Scientist: How does a binder grip a mostly greasy helical surface while satisfying the charged and polar groups scattered across it? Our target is a hemerythrin-like metal-binding protein from Oxalobacteraceae.

Its sequence is: MDTWNEEMALGLPAIDETHAALFSAIARLEQLDDQQFTTAFRDLIAAVERDFRDEEALMEEIGFPSLASHREQHARVLCGLHHAWAAVDEGDLAQGRHALTLLPQWLLFHQATMDMDMALAAALELAQQHAN

The starting 78-residue minibinder is: MSEEKREILEEIEELFERFRRIKNVVNEQFNDQFWERFDDPDGGHDDGFYEEFRPYLDEYYELKDEIMELIEIYEELN

Modelled complex:
């Protein structure tokens, strides 16, 4: 499984910390037994929701034009995670573990592309304001 | 704005355009294959599909580094 590394840093310390924590949490969940997995999976979904809220709040603050597209992708993966959680909550942990094996790949590409576009746009905006 | 700052900004904007073109390719192609697998856990899909997109990721990290360097130069010019 891929892990977070400095190459993935957006240059936004609070968000970078959250992203690193998400990858660490996923790696830890993969090692948990079934009794521990259910609660930890729910907690992971909550962490993903907080990350997405923080990202969307920043996009609103800077007026990022792709906010709507970004929200749609966030909602889609959360819908999938909540569907998997419902199965886990009823005792079918295989669906949660399946979602968990795929989630790091989605996070990797989403963060490297869509989140980085946001971060670079914010950095440029700030640089232009300071230059004036 | 100085001519130096204008030239750096133009270079940043060109790199951003390339960055966003790669983003659009990844969003269209990667996500289609990802959701096919996510939604069908029993379908026997190749779990390594993302490796075909790794070259886009590598180019994306290189563009990010270049853009950030130019932003720093832009910020340091008066």
């Amino acid at each position: 499984m891929d892990t977070w590394n400095e190459e993935m840093a957006l240059g936004l310390p609070a968000i970078d910390e959250t992203h690193a924590a998400l990858f660490s949490a996923i790696a830890r969940l993969e090692q948990l037994d079934d009794q521990q997995f259910t609660t930890a999976f729910r907690d992971l979904i909550a962490a993903v929701e907080r990350d997405f809220r923080d990202e969307e709040a920043l996009m609103e603050e800077i007026g990022f034009p792709s906010l709507a597209s970004h929200r749609e992708q966030h909602a889609r993966v959360l819908c999938g995670l909540h569907h998997a959680w419902a199965a886990v909550d009823e005792g079918d942990l295989a669906q949660g573990r399946h979602a968990l094996t795929l989630l790091p790949q989605w996070l990797l590409f989403h963060q490297a592309t869509m989140d980085m576009d946001m971060a670079l746009a914010a950095a440029l905006e700030l640089a232009q304001q300071h230059a004036n | 704005m100085s001519e130096e700052k204008r030239e750096i900004l133009e270079e940043i904007e060109e790199l951003f355009e390339r960055f966003r073109r790669i983003k659009n390719v990844v969003n269209e192609q990667f996500n289609d294959q990802f959701w096919e697998r996510f939604d069908d856990p029993d379908g026997g899909h190749d779990d390594g599909f993302y490796e075909e997109f790794r070259p886009y990721l590598d180019e994306y990290y290189e563009l990010k580094d270049e853009i950030m360097e130019l932003i720093e130069i832009y910020e340091e010019l008066n």

Colleague: It lays two helices along that surface. Every structure and binding effect I describe is computed, not measured. Edited residues always belong to the binder, and the residues they touch to the target.

Scientist: The starting design is our incumbent, the best so far. Is the mutant with K23→W and K64→R a stronger binder or a weaker one?

Colleague: A stronger one, as predicted, so both edits carry forward. On helix 1, W23 keeps T113 and trades a salt bridge with D117 for packing against M114. On helix 2, R64 hydrogen-bonds to the backbone of A9 as well as E7. Either edit could be responsible.

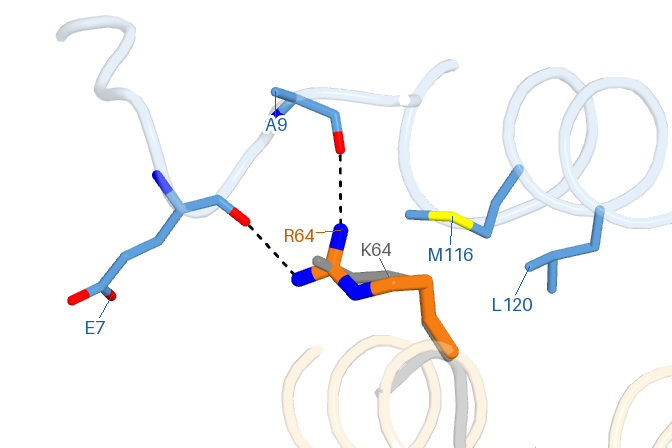
K64→R beside target E7, A9, M116 and L120, with the old side chain gray, the new one orange and target residues blue. These views use one predicted model apiece and draw its polar contacts as dashes; the text goes by what most predictions agree on, which may be fewer bonds.

Scientist: Do K5→S and R64→T weaken binding?

Colleague: No, predicted binding looks unaffected, and the incumbent stays. K5 only grazes A131, so serine forfeits little. T64 loses the backbone hydrogen bonds but still meets M116 and L120, suggesting those bonds are dispensable.

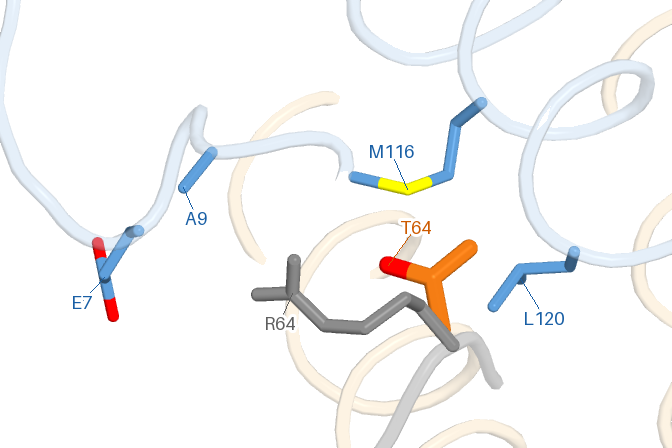
R64→T beside target E7, A9, M116 and L120.

Scientist: Do R20→L and W35→M, both on helix 1, weaken or strengthen binding?

Colleague: They weaken it greatly in the prediction. Leucine cannot replace arginine's salt bridge to D117, and methionine keeps R76 but loses V77, which the broad tryptophan ring reaches. Either loss could matter.

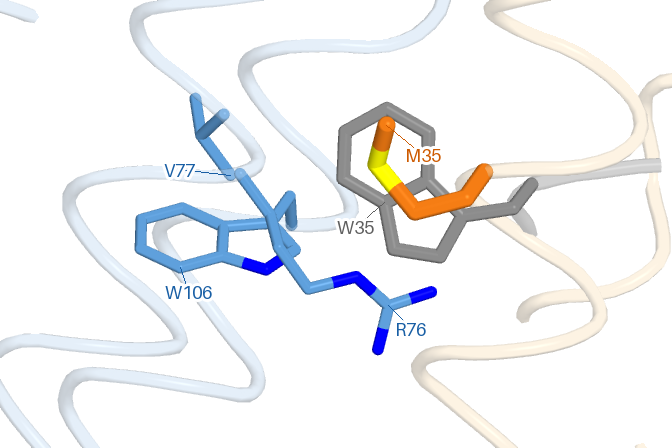
W35→M near target R76, V77 and W106.

Scientist: Is F16→L with E75→Q an upgrade over the incumbent?

Colleague: No, it's a predicted sideways move. The smaller L16 lets go of A121 but holds L120, which may be enough. Near the end of helix 2, position 75 rests against A127 with or without its charge.

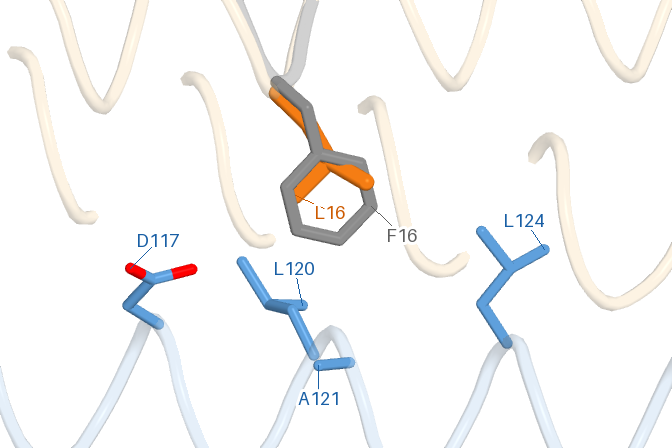
F16→L among target D117, L120, A121 and L124.

Scientist: Would you call F38→Q with Y74→R affinity-enhancing, reducing or neutral?

Colleague: Sharply affinity-reducing, as modelled. Q38 keeps L102 and the backbone hydrogen bond to H98 but loses G80 and A99. R74 merely brushes Q128, whereas tyrosine covers A127, Q128 and A131. Flexible polar chains probably fit these small residues less well than flat rings do.

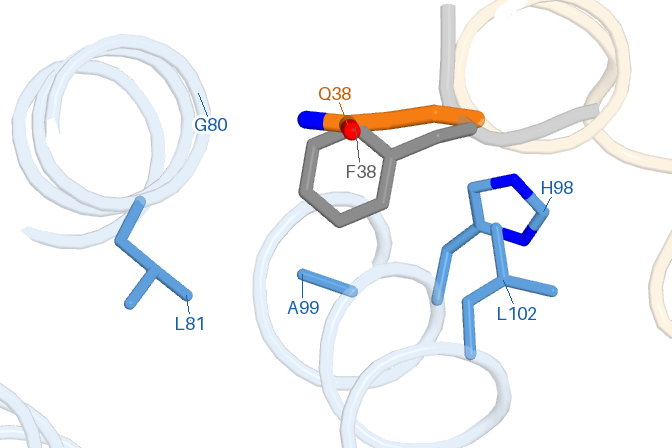
F38→Q among target G80, H98, A99 and L102.

Scientist: Which describes the mutant with F34→M and I67→L: stronger than the incumbent, or weaker?

Colleague: Weaker, by prediction. M34 still touches L102 and W106, and L67 still touches L120, so their partners don't explain it. Elsewhere, binder F38 loses its backbone hydrogen bond, but that also happens in a neutral mutant.

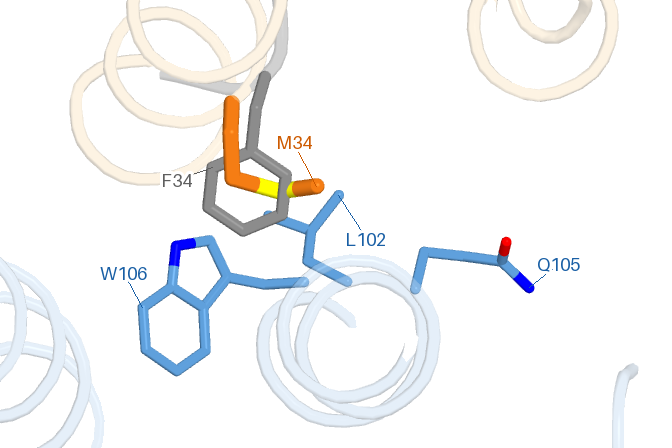
F34→M beside target L102, Q105 and W106.

Scientist: Do R54→A and M68→F, on helix 2, weaken binding?

Colleague: Yes, they are expected to. Alanine gives up a faint contact with D2, while F68 meets L120 and A123 just as methionine does. Binder D58 also ends up near target E7, a possible repulsion, but the cause is unclear.

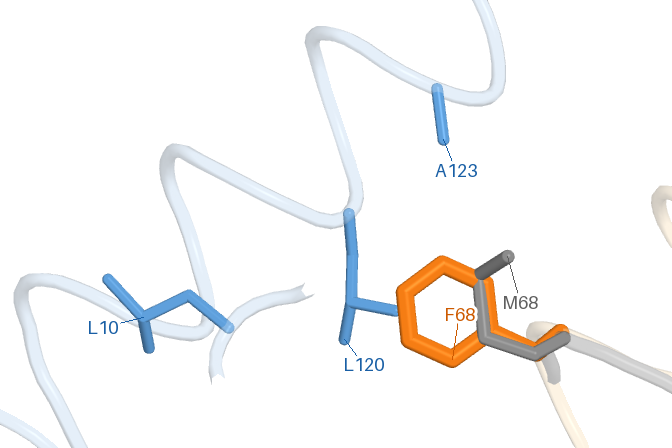
M68→F near target L10, L120 and A123.

Scientist: Does binding weaken or strengthen with F16→H and F19→P?

Colleague: Computed binding weakens. H16 exchanges packing against L120 and A121 for a hydrogen bond to D117. P19 loses phenylalanine's hold on T113, M116 and D117, and, lacking a backbone amide hydrogen, may also disturb helix 1.

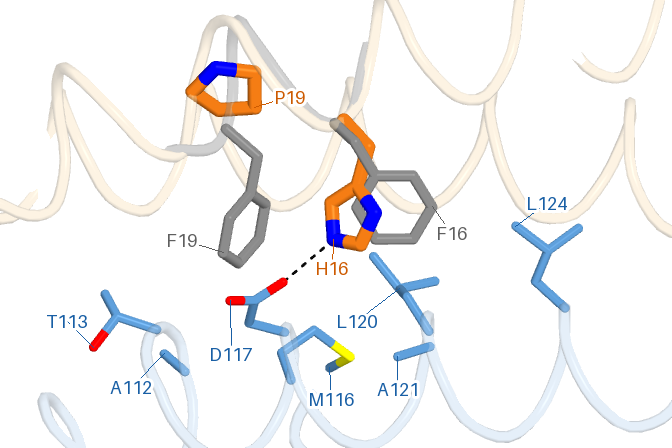
F16→H and F19→P opposite target T113, M116, D117, L120 and A121.

Scientist: Are Y60→L and M68→Y an upgrade?

Colleague: Yes, a predicted upgrade, and this mutant becomes the incumbent. L60 only skims A112 and T113, where tyrosine leans on T113. Y68 preserves packing against L120 and A123 and adds a hydrogen bond to the backbone of L10, in a target loop. Its hydroxyl, absent from phenylalanine, may be the useful feature, though neither edit is tested alone.

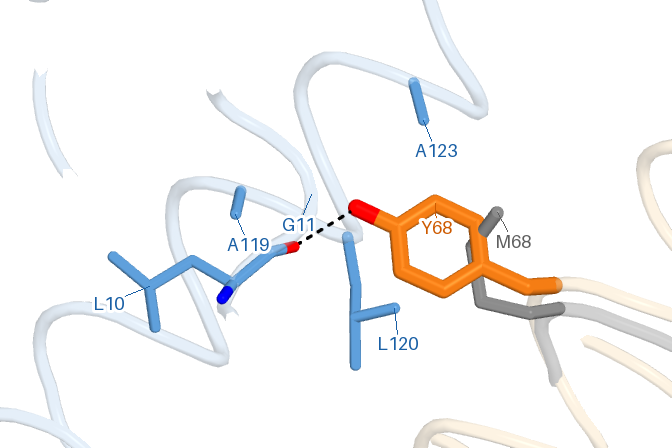
M68→Y beside target L10, G11, L120 and A123.

Scientist: How would you categorise N31→Q with Y50→L?

Colleague: Affinity-neutral in the model, so neither is kept. N31 hardly reaches Q73, while the longer Q31 hydrogen-bonds to Q73 and W106. L50 retains Q105 and L108 and adds a backbone hydrogen bond to Q105. The new bonds may only repay the cost of displacing water.

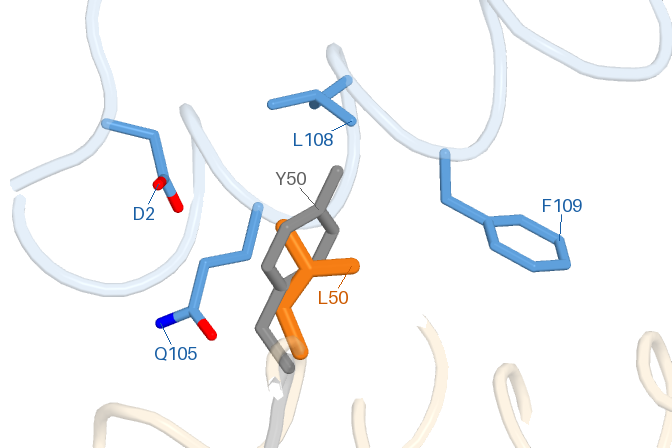
Y50→L near target D2, Q105, L108 and F109.

Scientist: Is the mutant with L9→F and F30→L a stronger or weaker binder than the incumbent?

Colleague: A weaker one, the prediction says. Early in helix 1, position 9 switches from Q128 to L124. Further along, L30 keeps F109 but loses W106. Leucine may fill this aromatic patch poorly, although F9 could share the blame.

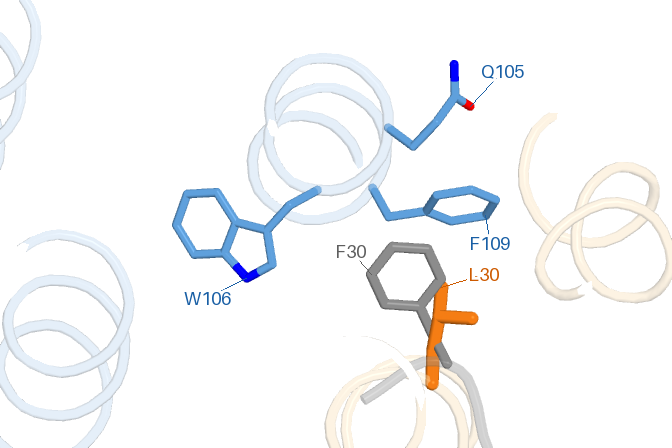
F30→L beside target Q105, W106 and F109.

Scientist: Does W23→K with N31→Q weaken binding?

Colleague: No, modelled binding looks unchanged. The restored lysine gives up M114 and regains its salt bridge to D117, while Q31 gains a hydrogen bond to W106. Charge pairing and ring packing may be comparable options at position 23.

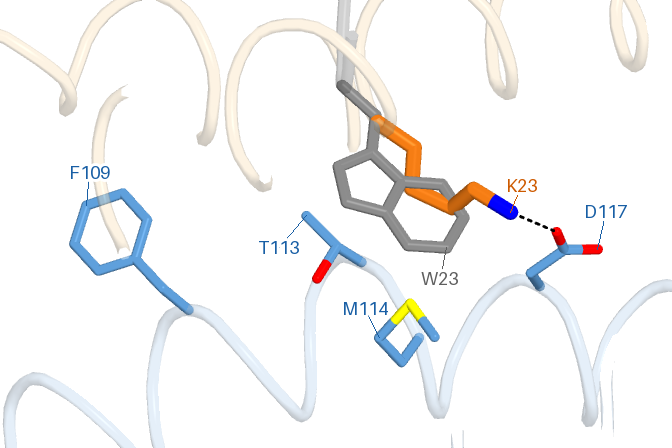
W23→K among target F109, T113, M114 and D117.

Scientist: Do D40→N and Y50→L weaken or strengthen it?

Colleague: Neither; predicted binding is steady. Position 40, in the binder's loop, has only glancing contact with H98 either way. L50 again preserves tyrosine's packing partners and adds the backbone hydrogen bond to Q105.

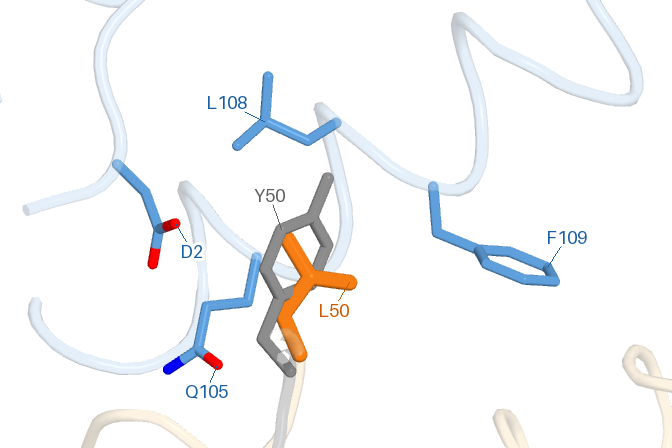
Y50→L with target D2, Q105, L108 and F109.

Scientist: Is pairing W23→K with Y50→L an upgrade?

Colleague: No, it computes as a sideways move, leaving the incumbent in place. K23 again swaps M114 packing for the D117 salt bridge. L50 reaches F109 as well as Q105 and L108, so leucine seems an adequate substitute for the ring here.

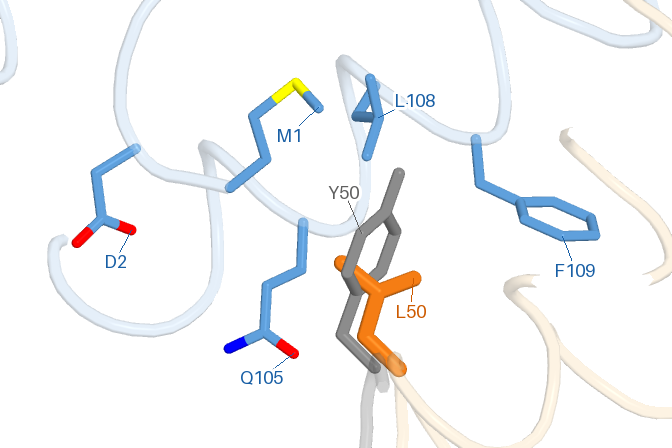
Y50→L alongside target M1, D2, Q105, L108 and F109.

Scientist: Is F30→M with E75→K affinity-enhancing, reducing or neutral?

Colleague: Affinity-reducing, by prediction. M30 still meets W106 and F109, and K75 still meets A127, so the direct contacts offer no explanation. Both mutants that replace F30 fare worse, hinting that its ring matters, but the charge reversal at position 75 could contribute.

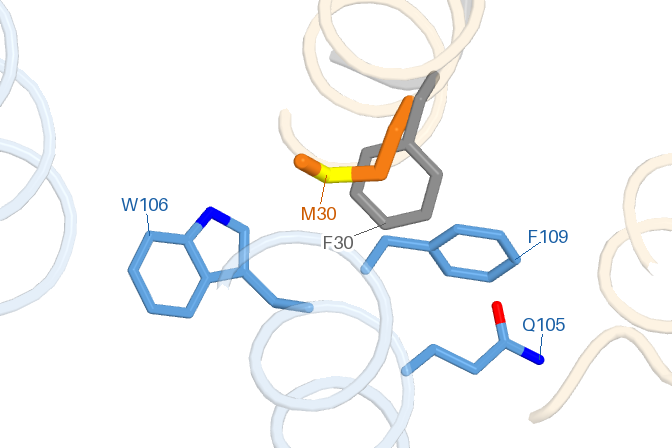
F30→M near target Q105, W106 and F109.

Scientist: Do R37→L and L60→V make a stronger binder or a weaker one?

Colleague: A weaker one, as computed. L37 keeps the backbone hydrogen bond to H98 but loses the longer arginine's contact with L102. V60 now settles against A112 and M116, while neighbouring binder Y61 loses A112. Valine's branching also suits helices less well, which might add to the cost.

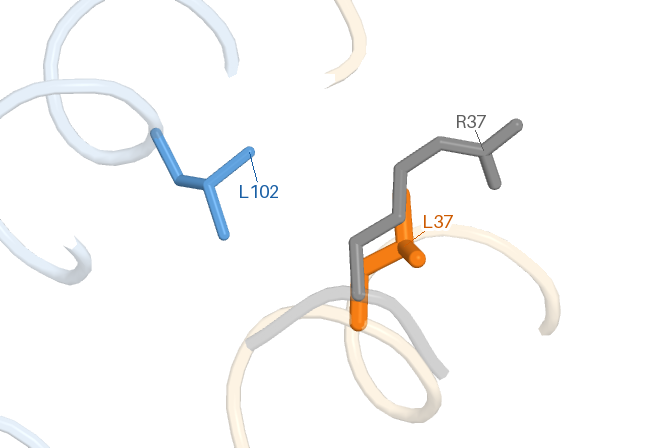
R37→L beside target L102.

Scientist: Do L60→A and E75→Q weaken binding?

Colleague: Yes, in the prediction they do. A60 loses a light touch on T113 and only grazes A112, while Q75 stays against A127. Since E75→Q also appears in a neutral mutant, suspicion falls on the small alanine, though such slight contacts explain little.

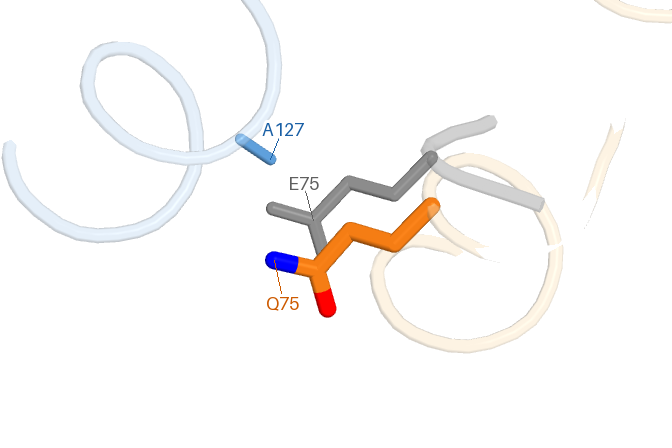
E75→Q beside target A127.

Scientist: Which design comes out best overall?

Colleague: The incumbent carrying K23→W, Y60→L, K64→R and M68→Y. It is predicted to bind better than the start, with a confidently modelled interface.

Its sequence is: MSEEKREILEEIEELFERFRRIWNVVNEQFNDQFWERFDDPDGGHDDGFYEEFRPYLDELYELRDEIYELIEIYEELN

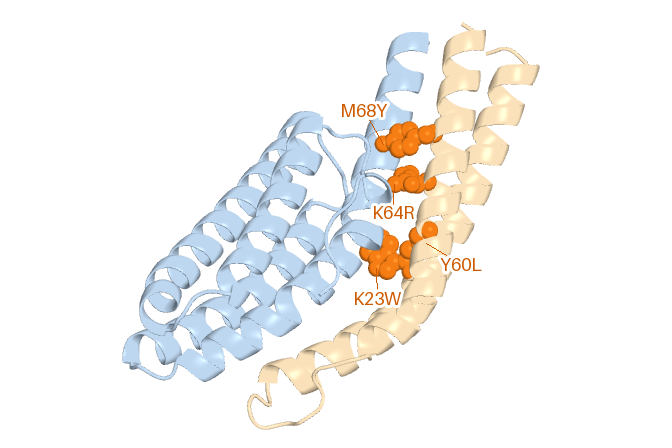
The final complex, with the target pale blue, the binder pale orange and side chains that differ from the start as orange spheres.

Scientist: So what does this target want from a binder?

Colleague: The predictions favor a long, largely aromatic face. On binder helix 1, F16 and F19 cover the target from T113 to A121, F30 and F34 flank target W106, W35 lies against R76 and V77, and F38 covers G80 and A99. Binder R20 supplies a positive partner for target D117. On helix 2, they favor leucine at 60, a tyrosine at 68 that both packs and hydrogen-bonds to the target's loop, and Y74 over target A127 and A131.

Because the edits come in pairs, these individual preferences are inferences. Binder positions 16 and 50 appear to accept leucine, 23 either tryptophan or lysine, and 64 arginine or threonine. The predictions discourage proline at 19, removing the charge at 20, shrinking 60 below leucine, and replacing the rings at 30, 34, 35, 38 or 74. Extra hydrogen bonds alone do not reliably improve predicted binding, so preserve the hydrophobic packing first.